The starting design was a 68-residue minibinder that laid one strand alongside a strand of its target, a substrate-binding domain-containing protein from Pseudomonadota. The binder's second and third helices rested against a helix near the target's C-terminus, and the loop preceding the paired strand reached a separate patch. Nothing was assayed: every structure and every effect on binding was a model's prediction.

Target sequence: MSSLTDIESAVIDGRIDVGVVPDHRRSDSLSYTPLFDEEMLLYCGRQHPLFEPRDEPLSWDELRDYDHAGLGFHSPDMEATHRLGLRRQATVNDQEAIATLILSGCYIGFLPDHYAETLLRNGDIRRVVATGSTYDVRFVAIQRRSPAPTRIGEAFLKCLREAHAGAS

Starting binder sequence: MNEEIIKKLEEAYEELEKQGKEPEIRYDKRDRTFIVRDFLEDLEKMLGIDDDEELEEIIRALLKLIMK

Folding the sequences together gives this model.
Amino acid sequence: MSSLTDIESAVIDGRIDVGVVPDHRRSDSLSYTPLFDEEMLLYCGRQHPLFEPRDEPLSWDELRDYDHAGLGFHSPDMEATHRLGLRRQATVNDQEAIATLILSGCYIGFLPDHYAETLLRNGDIRRVVATGSTYDVRFVAIQRRSPAPTRIGEAFLKCLREAHAGAS
Amino acid sequence: MNEEIIKKLEEAYEELEKQGKEPEIRYDKRDRTFIVRDFLEDLEKMLGIDDDEELEEIIRALLKLIMK
């Protein structure tokens, strides 16, 4: 069960006024406002064969030899996995689960660079550098499409967009 | 500079709790997700703001508090 799915359901049901979530699949029940992008990088854990430092990036063909853990269903992670030809051997529903599989040493996987920062600093994971092994995730604000937004709801979205316009 | 606005927001939140409502504002820095529940429409009514610029100033203050 994914917190993203729970947030979307709650917005559709009117239990939440506004949610901010990754853009992945559109619903006719929601309206979407772009806010910012987040960079996703590829990582491995301490016990993984790729943890040893390398002088040069891995080739695209070399990446295919390693098991990948990623997000399920159609997502930017799944699209990046397909584009790179990665061997998806584990599918999970959130970033914490991906991080857990990376830490096991058995998988490579994408994490947001800000999420990975502490793990990198502690030496628990390392970047897997290969040509084209990054992607961006767009984040959007979601609201019910109906009823139409209130005056304060529109102002909130305007201010939220402005808060992110400076490339936080 | 925005101390009066912050005080108004805190008073509005407390008043909603006294009325038995369950306002919730939650920001998760790990996932960069957040929600706002049971707060926006009631805030507008409680403050009685007719000026769009004043409304936006209050919202900017709210966002600074949420996203700190």

Each variant was made from the baseline, meaning the best design up to that point, and all mutations were in the binder.

Asp38Ile changed a loop residue just past the paired strand, whose backbone formed a hydrogen bond with target Asp17. The model indicated that the mutation left the interface about as strong as before, and the starting design remained the baseline. The isoleucine only grazed target Asp17, but binder Leu40 now lay against that residue, which may have offset the lost bond.

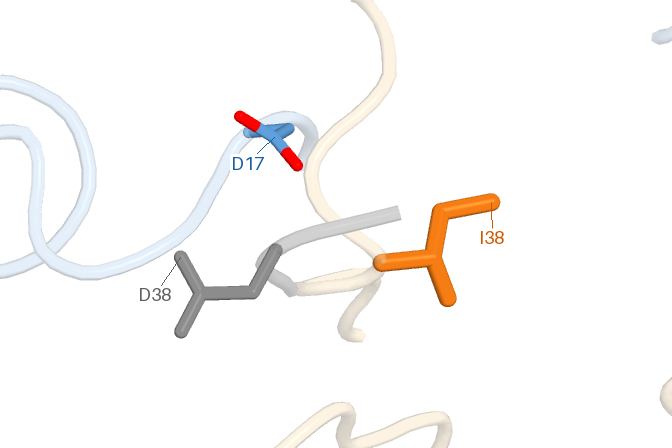
Asp38Ile beside target Asp17, with the old side chain in gray, the new one in orange and target residues in blue. In every panel, a dashed line is a polar contact in that particular model; only those that persist from model to model count as bonds in the text.

Ile49Asn+Leu62Val altered a loop residue whose backbone bonded to target Arg151 and a third-helix residue that brushed target Phe156. With these mutations, recognition of the target was predicted to deteriorate, and they were dropped. Asn49 scarcely reached target Arg151, binder Leu55 also lost its contact with that arginine, and Val62 had no steady partner. Either substitution could have removed hydrophobic support for this part of the binder.

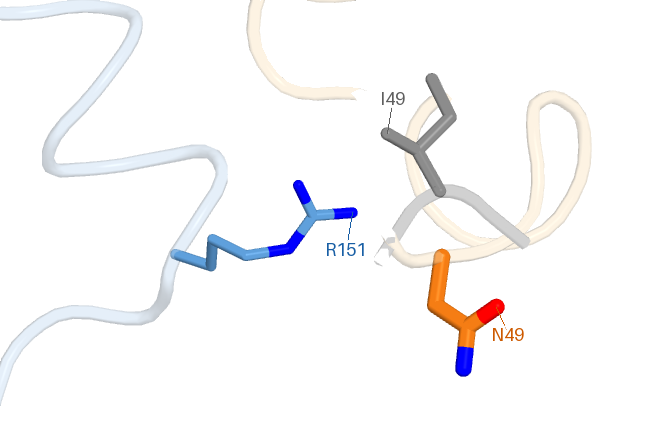
Ile49Asn beside target Arg151.

Leu63Phe enlarged a third-helix side chain that sat against target Phe156, Cys159 and Leu160. The variant was expected to bind far less tightly than the baseline and was discarded. The model could not place it on the target with confidence, so no new contacts could be read. Plausibly, a rigid aromatic ring did not fit the hydrophobic space that had suited leucine.

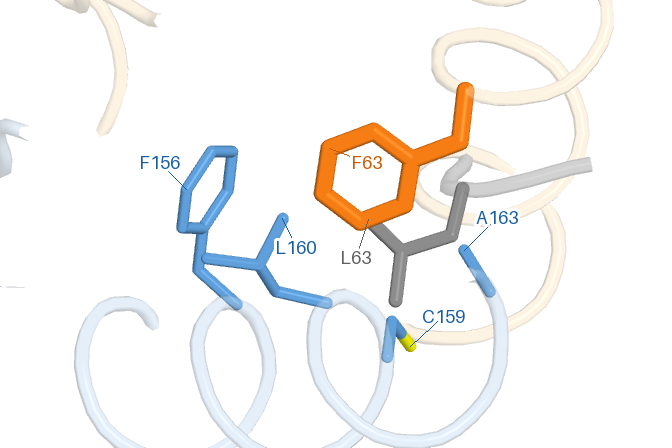
Leu63Phe with target Phe156, Cys159, Leu160 and Ala163.

Leu40Ile+Glu44Trp changed the second helix, where Leu40 touched target Phe156, and Glu44 formed a salt bridge with target Arg151 while resting on target Ile152. The model found the strength of the interface little changed, and the baseline stood. Both new side chains met target Ile152, Ile40 retained the contact with target Phe156, and binder Glu41 gained a hydrogen bond to target Thr150. The lost salt bridge was apparently either dispensable or compensated.

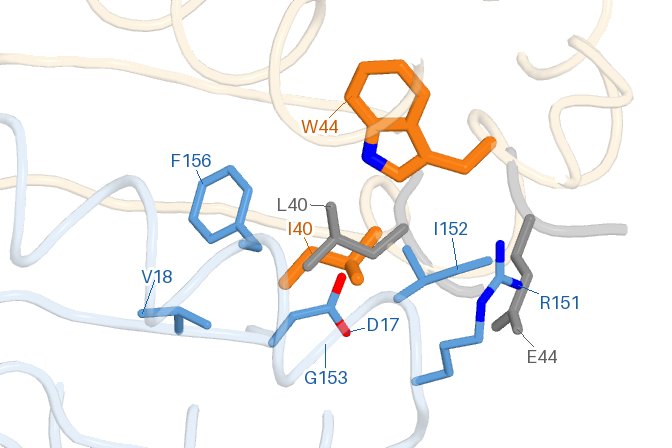
Leu40Ile+Glu44Trp amid target residues including Arg151, Ile152 and Phe156.

Ile59Arg put a charge into the third helix, where isoleucine had nestled among target Ala155, Phe156 and Cys159. Once it was made, predicted recognition deteriorated sharply, and the mutation was rejected. No reliable bound arrangement emerged. The likely cost was that of burying a long, charged side chain against a nonpolar surface that could not replace the water around it.

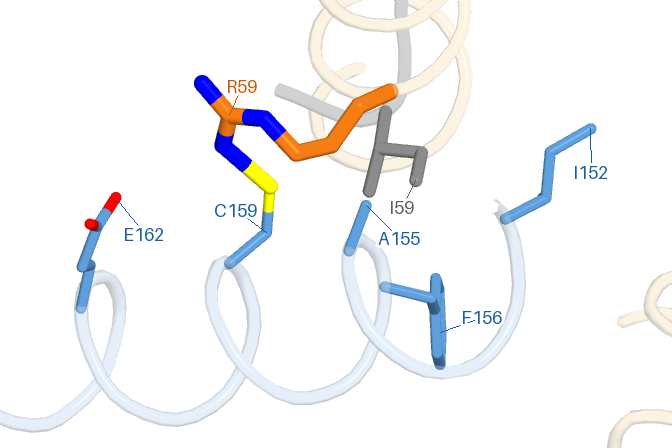
Ile59Arg with target Ile152, Ala155, Phe156, Cys159 and Glu162.

Phe39Tyr+Leu43Phe combined a loop position that skimmed target Asp17 with a second-helix position that leaned on target Ile152. The variant was expected to bind about as well as the baseline and was not retained. Tyr39 stayed as peripheral as its predecessor, and Phe43 found no lasting contact, while binder Val36 gained one with target Val18. The packing of Leu43 therefore seemed inessential.

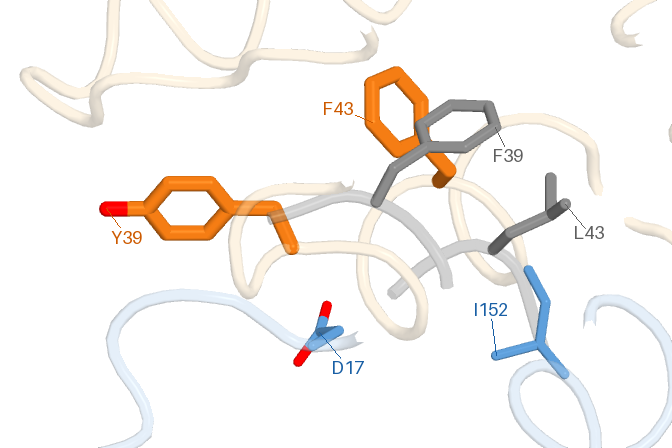
Phe39Tyr+Leu43Phe with target Asp17 and Ile152.

Arg30Thr shortened a residue in the loop before the paired strand, where arginine formed a salt bridge with target Glu96 and lay against target Tyr115. According to the model, the mutation strengthened the interface, and this variant became the baseline. Threonine fitted against target Gln95, Glu96 and Tyr115 and formed a hydrogen bond with the glutamate. A compact polar side chain probably suited this patch better than a long, flexible one, even at the price of an ion pair.

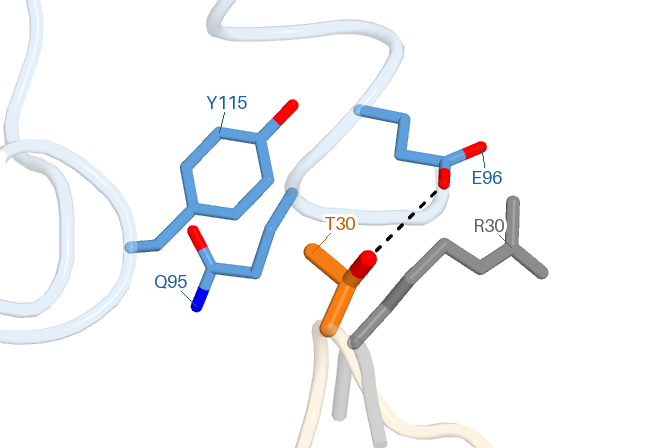
Arg30Thr with target Gln95, Glu96 and Tyr115.

Leu40Ile+Asp51Ser replaced a leucine that now touched target Asp17 and Phe156, along with a loop aspartate at the fringe of target Arg151. With this pair in place, recognition was predicted to deteriorate, so the baseline was kept. Ile40 exchanged target Asp17 for target Ile152, Ser51 remained marginal, and binder Glu44 and Ile49 lost hydrogen bonds to target Ile152 and Arg151, respectively. Those losses may explain the decline, but Leu40Ile had been tolerated in another combination and could not be blamed alone.

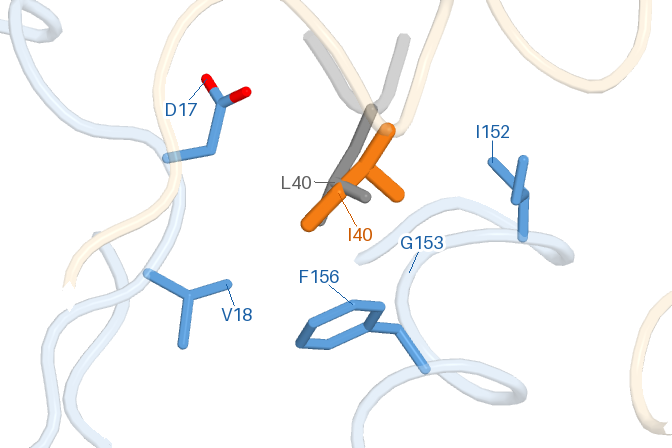
Leu40Ile with target Asp17, Val18, Ile152, Gly153 and Phe156.

Phe34Met+Leu43Phe reached into the paired strand, where Phe34 bonded backbone to backbone with target Val20 and set its ring against target Val20, Phe156 and Leu160. Leu43 touched target Ile152. The variant was expected to bind more tightly than the baseline, and both mutations were carried forward. Met34 preserved all of those interactions except the one with target Phe156, while binder Phe43 and Leu40 both met target Ile152. Since Leu43Phe had brought no gain in its earlier pairing, a better fit of the flexible methionine was a reasonable guess, though no variant isolated it.

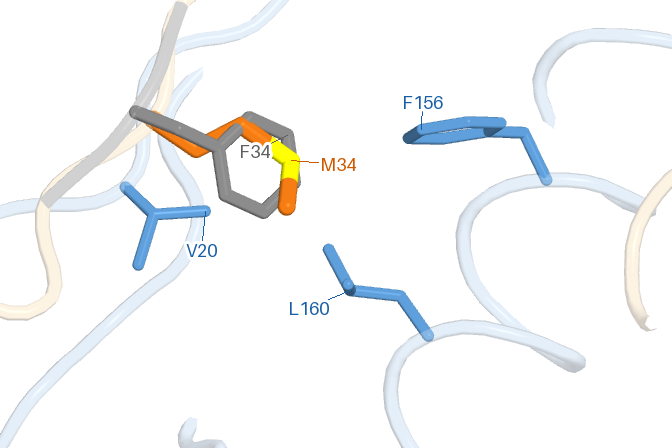
Phe34Met with target Val20, Phe156 and Leu160.

Asp31Asn removed the charge from a loop residue that had only fleeting contact with target Gln95 and Phe139. The model judged the interface about as strong as before, and the aspartate stayed. Asparagine settled more closely against target Gln95, but this added contact seemed to be worth little.

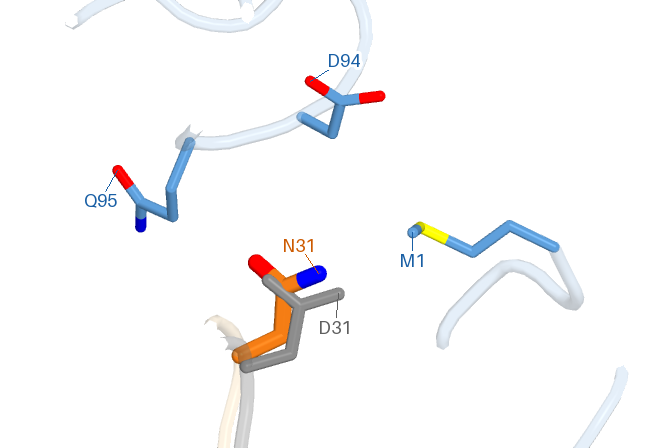
Asp31Asn with target Met1, Asp94 and Gln95.

Arg37Lys+Asp38Leu+Asp52Met spanned the strand, the following loop and the third helix. Arg37 lay on target Ile16, the backbone of Asp38 bonded to target Asp17, and Asp52 formed a salt bridge with target Arg151. With all three made, predicted recognition improved, and the variant became the baseline. Lys37 and Leu38 maintained the old contacts, whereas Met52 traded the salt bridge for packing against target Arg151 and Ala155. Broader nonpolar contact may have helped, as may contacts gained elsewhere with target Asp17, Gln95 and Thr150, but the credit could not be divided among the mutations.

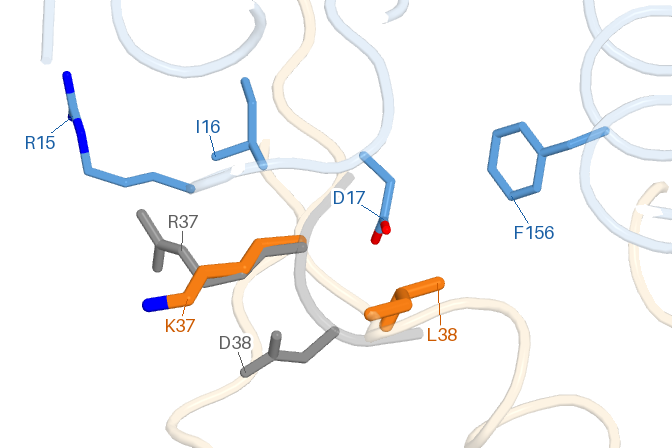
Arg37Lys+Asp38Leu with target Arg15, Ile16, Asp17 and Phe156.

Glu44Gly removed the second-helix side chain that paired with target Arg151 and rested on target Ile152. The variant was expected to bind about as well as the baseline, which was left unchanged. Glycine kept only a faint contact with target Ile152. Together with the earlier tryptophan variant, this suggested that the salt bridge contributed little, as is common for ion pairs exposed to water.

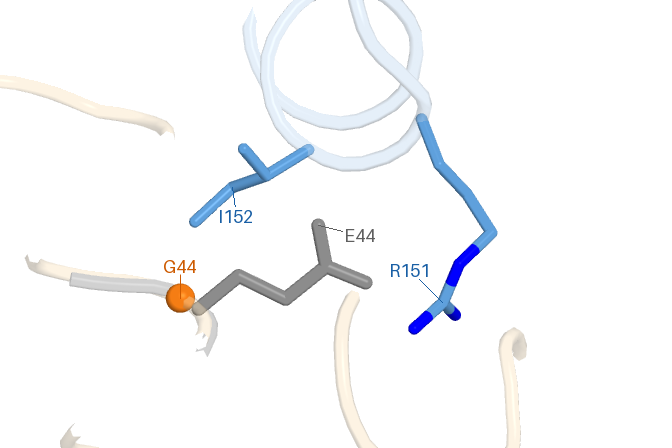
Glu44Gly with target Arg151 and Ile152.

Asp31Asn was then made in the newer baseline, where the aspartate hovered near target Asp94, Gln95 and Phe139. The model indicated no real change in the strength of the interface, and the mutation was not adopted. This time asparagine formed hydrogen bonds with target Glu96 and the backbone of target Gln95. These may merely have replaced equally good bonds to water.

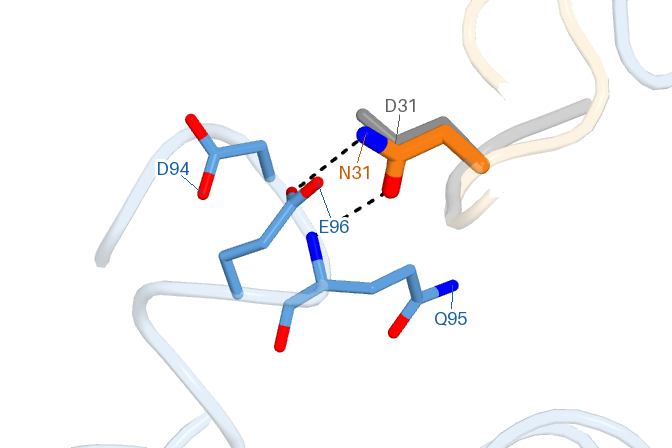
Asp31Asn with target Asp94, Gln95 and Glu96.

Thr30Asp+Glu56Arg altered charge at two sites. Thr30 touched target Gln95, Glu96 and Tyr115, while Glu56 in the third helix lay against target Lys158 and Cys159, forming a salt bridge with the lysine. With both mutations, recognition was predicted to continue much as before, and neither was kept. Asp30 held only target Tyr115, and Arg56 retained its packing without the salt bridge. The contacts did not explain why these losses cost so little.

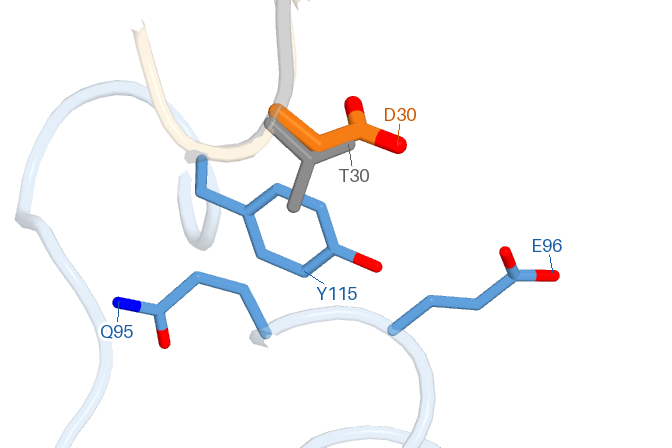
Thr30Asp with target Gln95, Glu96 and Tyr115.

Leu40Phe+Ala61Tyr introduced rings at a position touching target Asp17 and Ile152 and at a third-helix position with no steady partner. The variant was expected to bind about as tightly as the baseline and was set aside. Phe40 extended its reach to target Val18, Gly153 and Phe156, while Tyr61 stayed off the interface. Binder Glu41 and Met52 lost contact with target Thr150 and Arg151, respectively, so packing may have been redistributed without net gain.

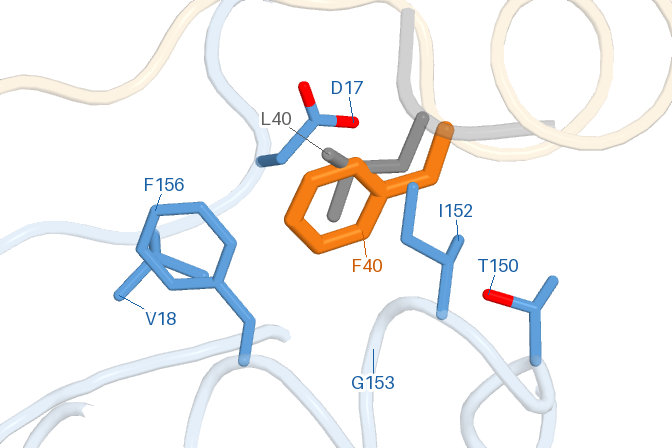
Leu40Phe amid target residues including Asp17, Val18, Ile152, Gly153 and Phe156.

Asp31Asn+Glu57Asp changed the loop aspartate loosely associated with target Asp94, Gln95 and Phe139, together with a third-helix glutamate that had no persistent target contact. In the model, the pair left the interface about as strong as it had been, and the baseline stood. Asn31 again touched target Gln95 and bonded to its backbone, while Asp57 made no steady contact. Extra polar contact at position 31 once more appeared to add little.

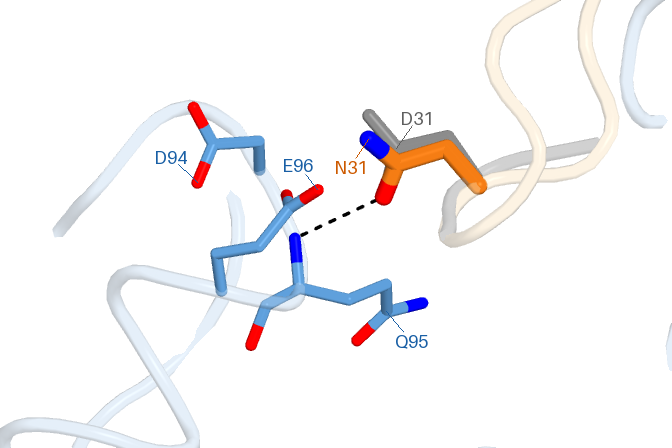
Asp31Asn, from the paired variant, with target Asp94, Gln95 and Glu96.

The best design overall carried Arg30Thr+Phe34Met+Arg37Lys+Asp38Leu+Leu43Phe+Asp52Met. It was predicted to bind far better than the starting design, and its interface was modelled with confidence.

Final binder sequence: MNEEIIKKLEEAYEELEKQGKEPEIRYDKTDRTMIVKLFLEDFEKMLGIDDMEELEEIIRALLKLIMK

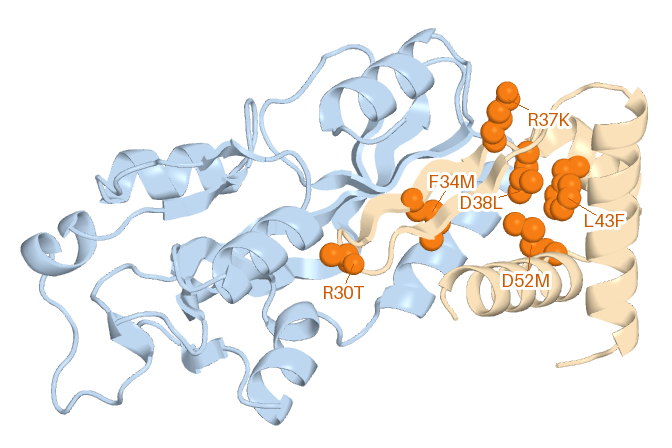
The final complex, with the target in pale blue, the binder in pale orange and the side chains that differ from the start as orange spheres.

Against this target, the predictions favored a binder that joined backbone pairing to closely fitted hydrophobic packing. Binder Met34 and Val36 paired with the target strand at Asp17, Val18 and Val20, while binder Ile59 and Leu63 covered the target helix around Ala155, Phe156, Cys159 and Leu160. Positions 59 and 63 appeared to need medium-sized aliphatic side chains, and arginine at the first or phenylalanine at the second was the clearest thing to avoid. Both of the other variants predicted to weaken binding lost the backbone bond from binder position 49 to target Arg151, which argued for preserving that loop's seating.

Around this core, the predictions favored a short polar residue such as threonine over arginine at binder position 30. They also favored Met34 together with Phe43, and Met52 together with Lys37 and Leu38. Binder positions 31, 44 and 56 tolerated the changes tried, and position 40 accepted a larger ring without benefit. Added hydrogen bonds and retained salt bridges at the rim seemed to count for less than the fit of the hydrophobic center.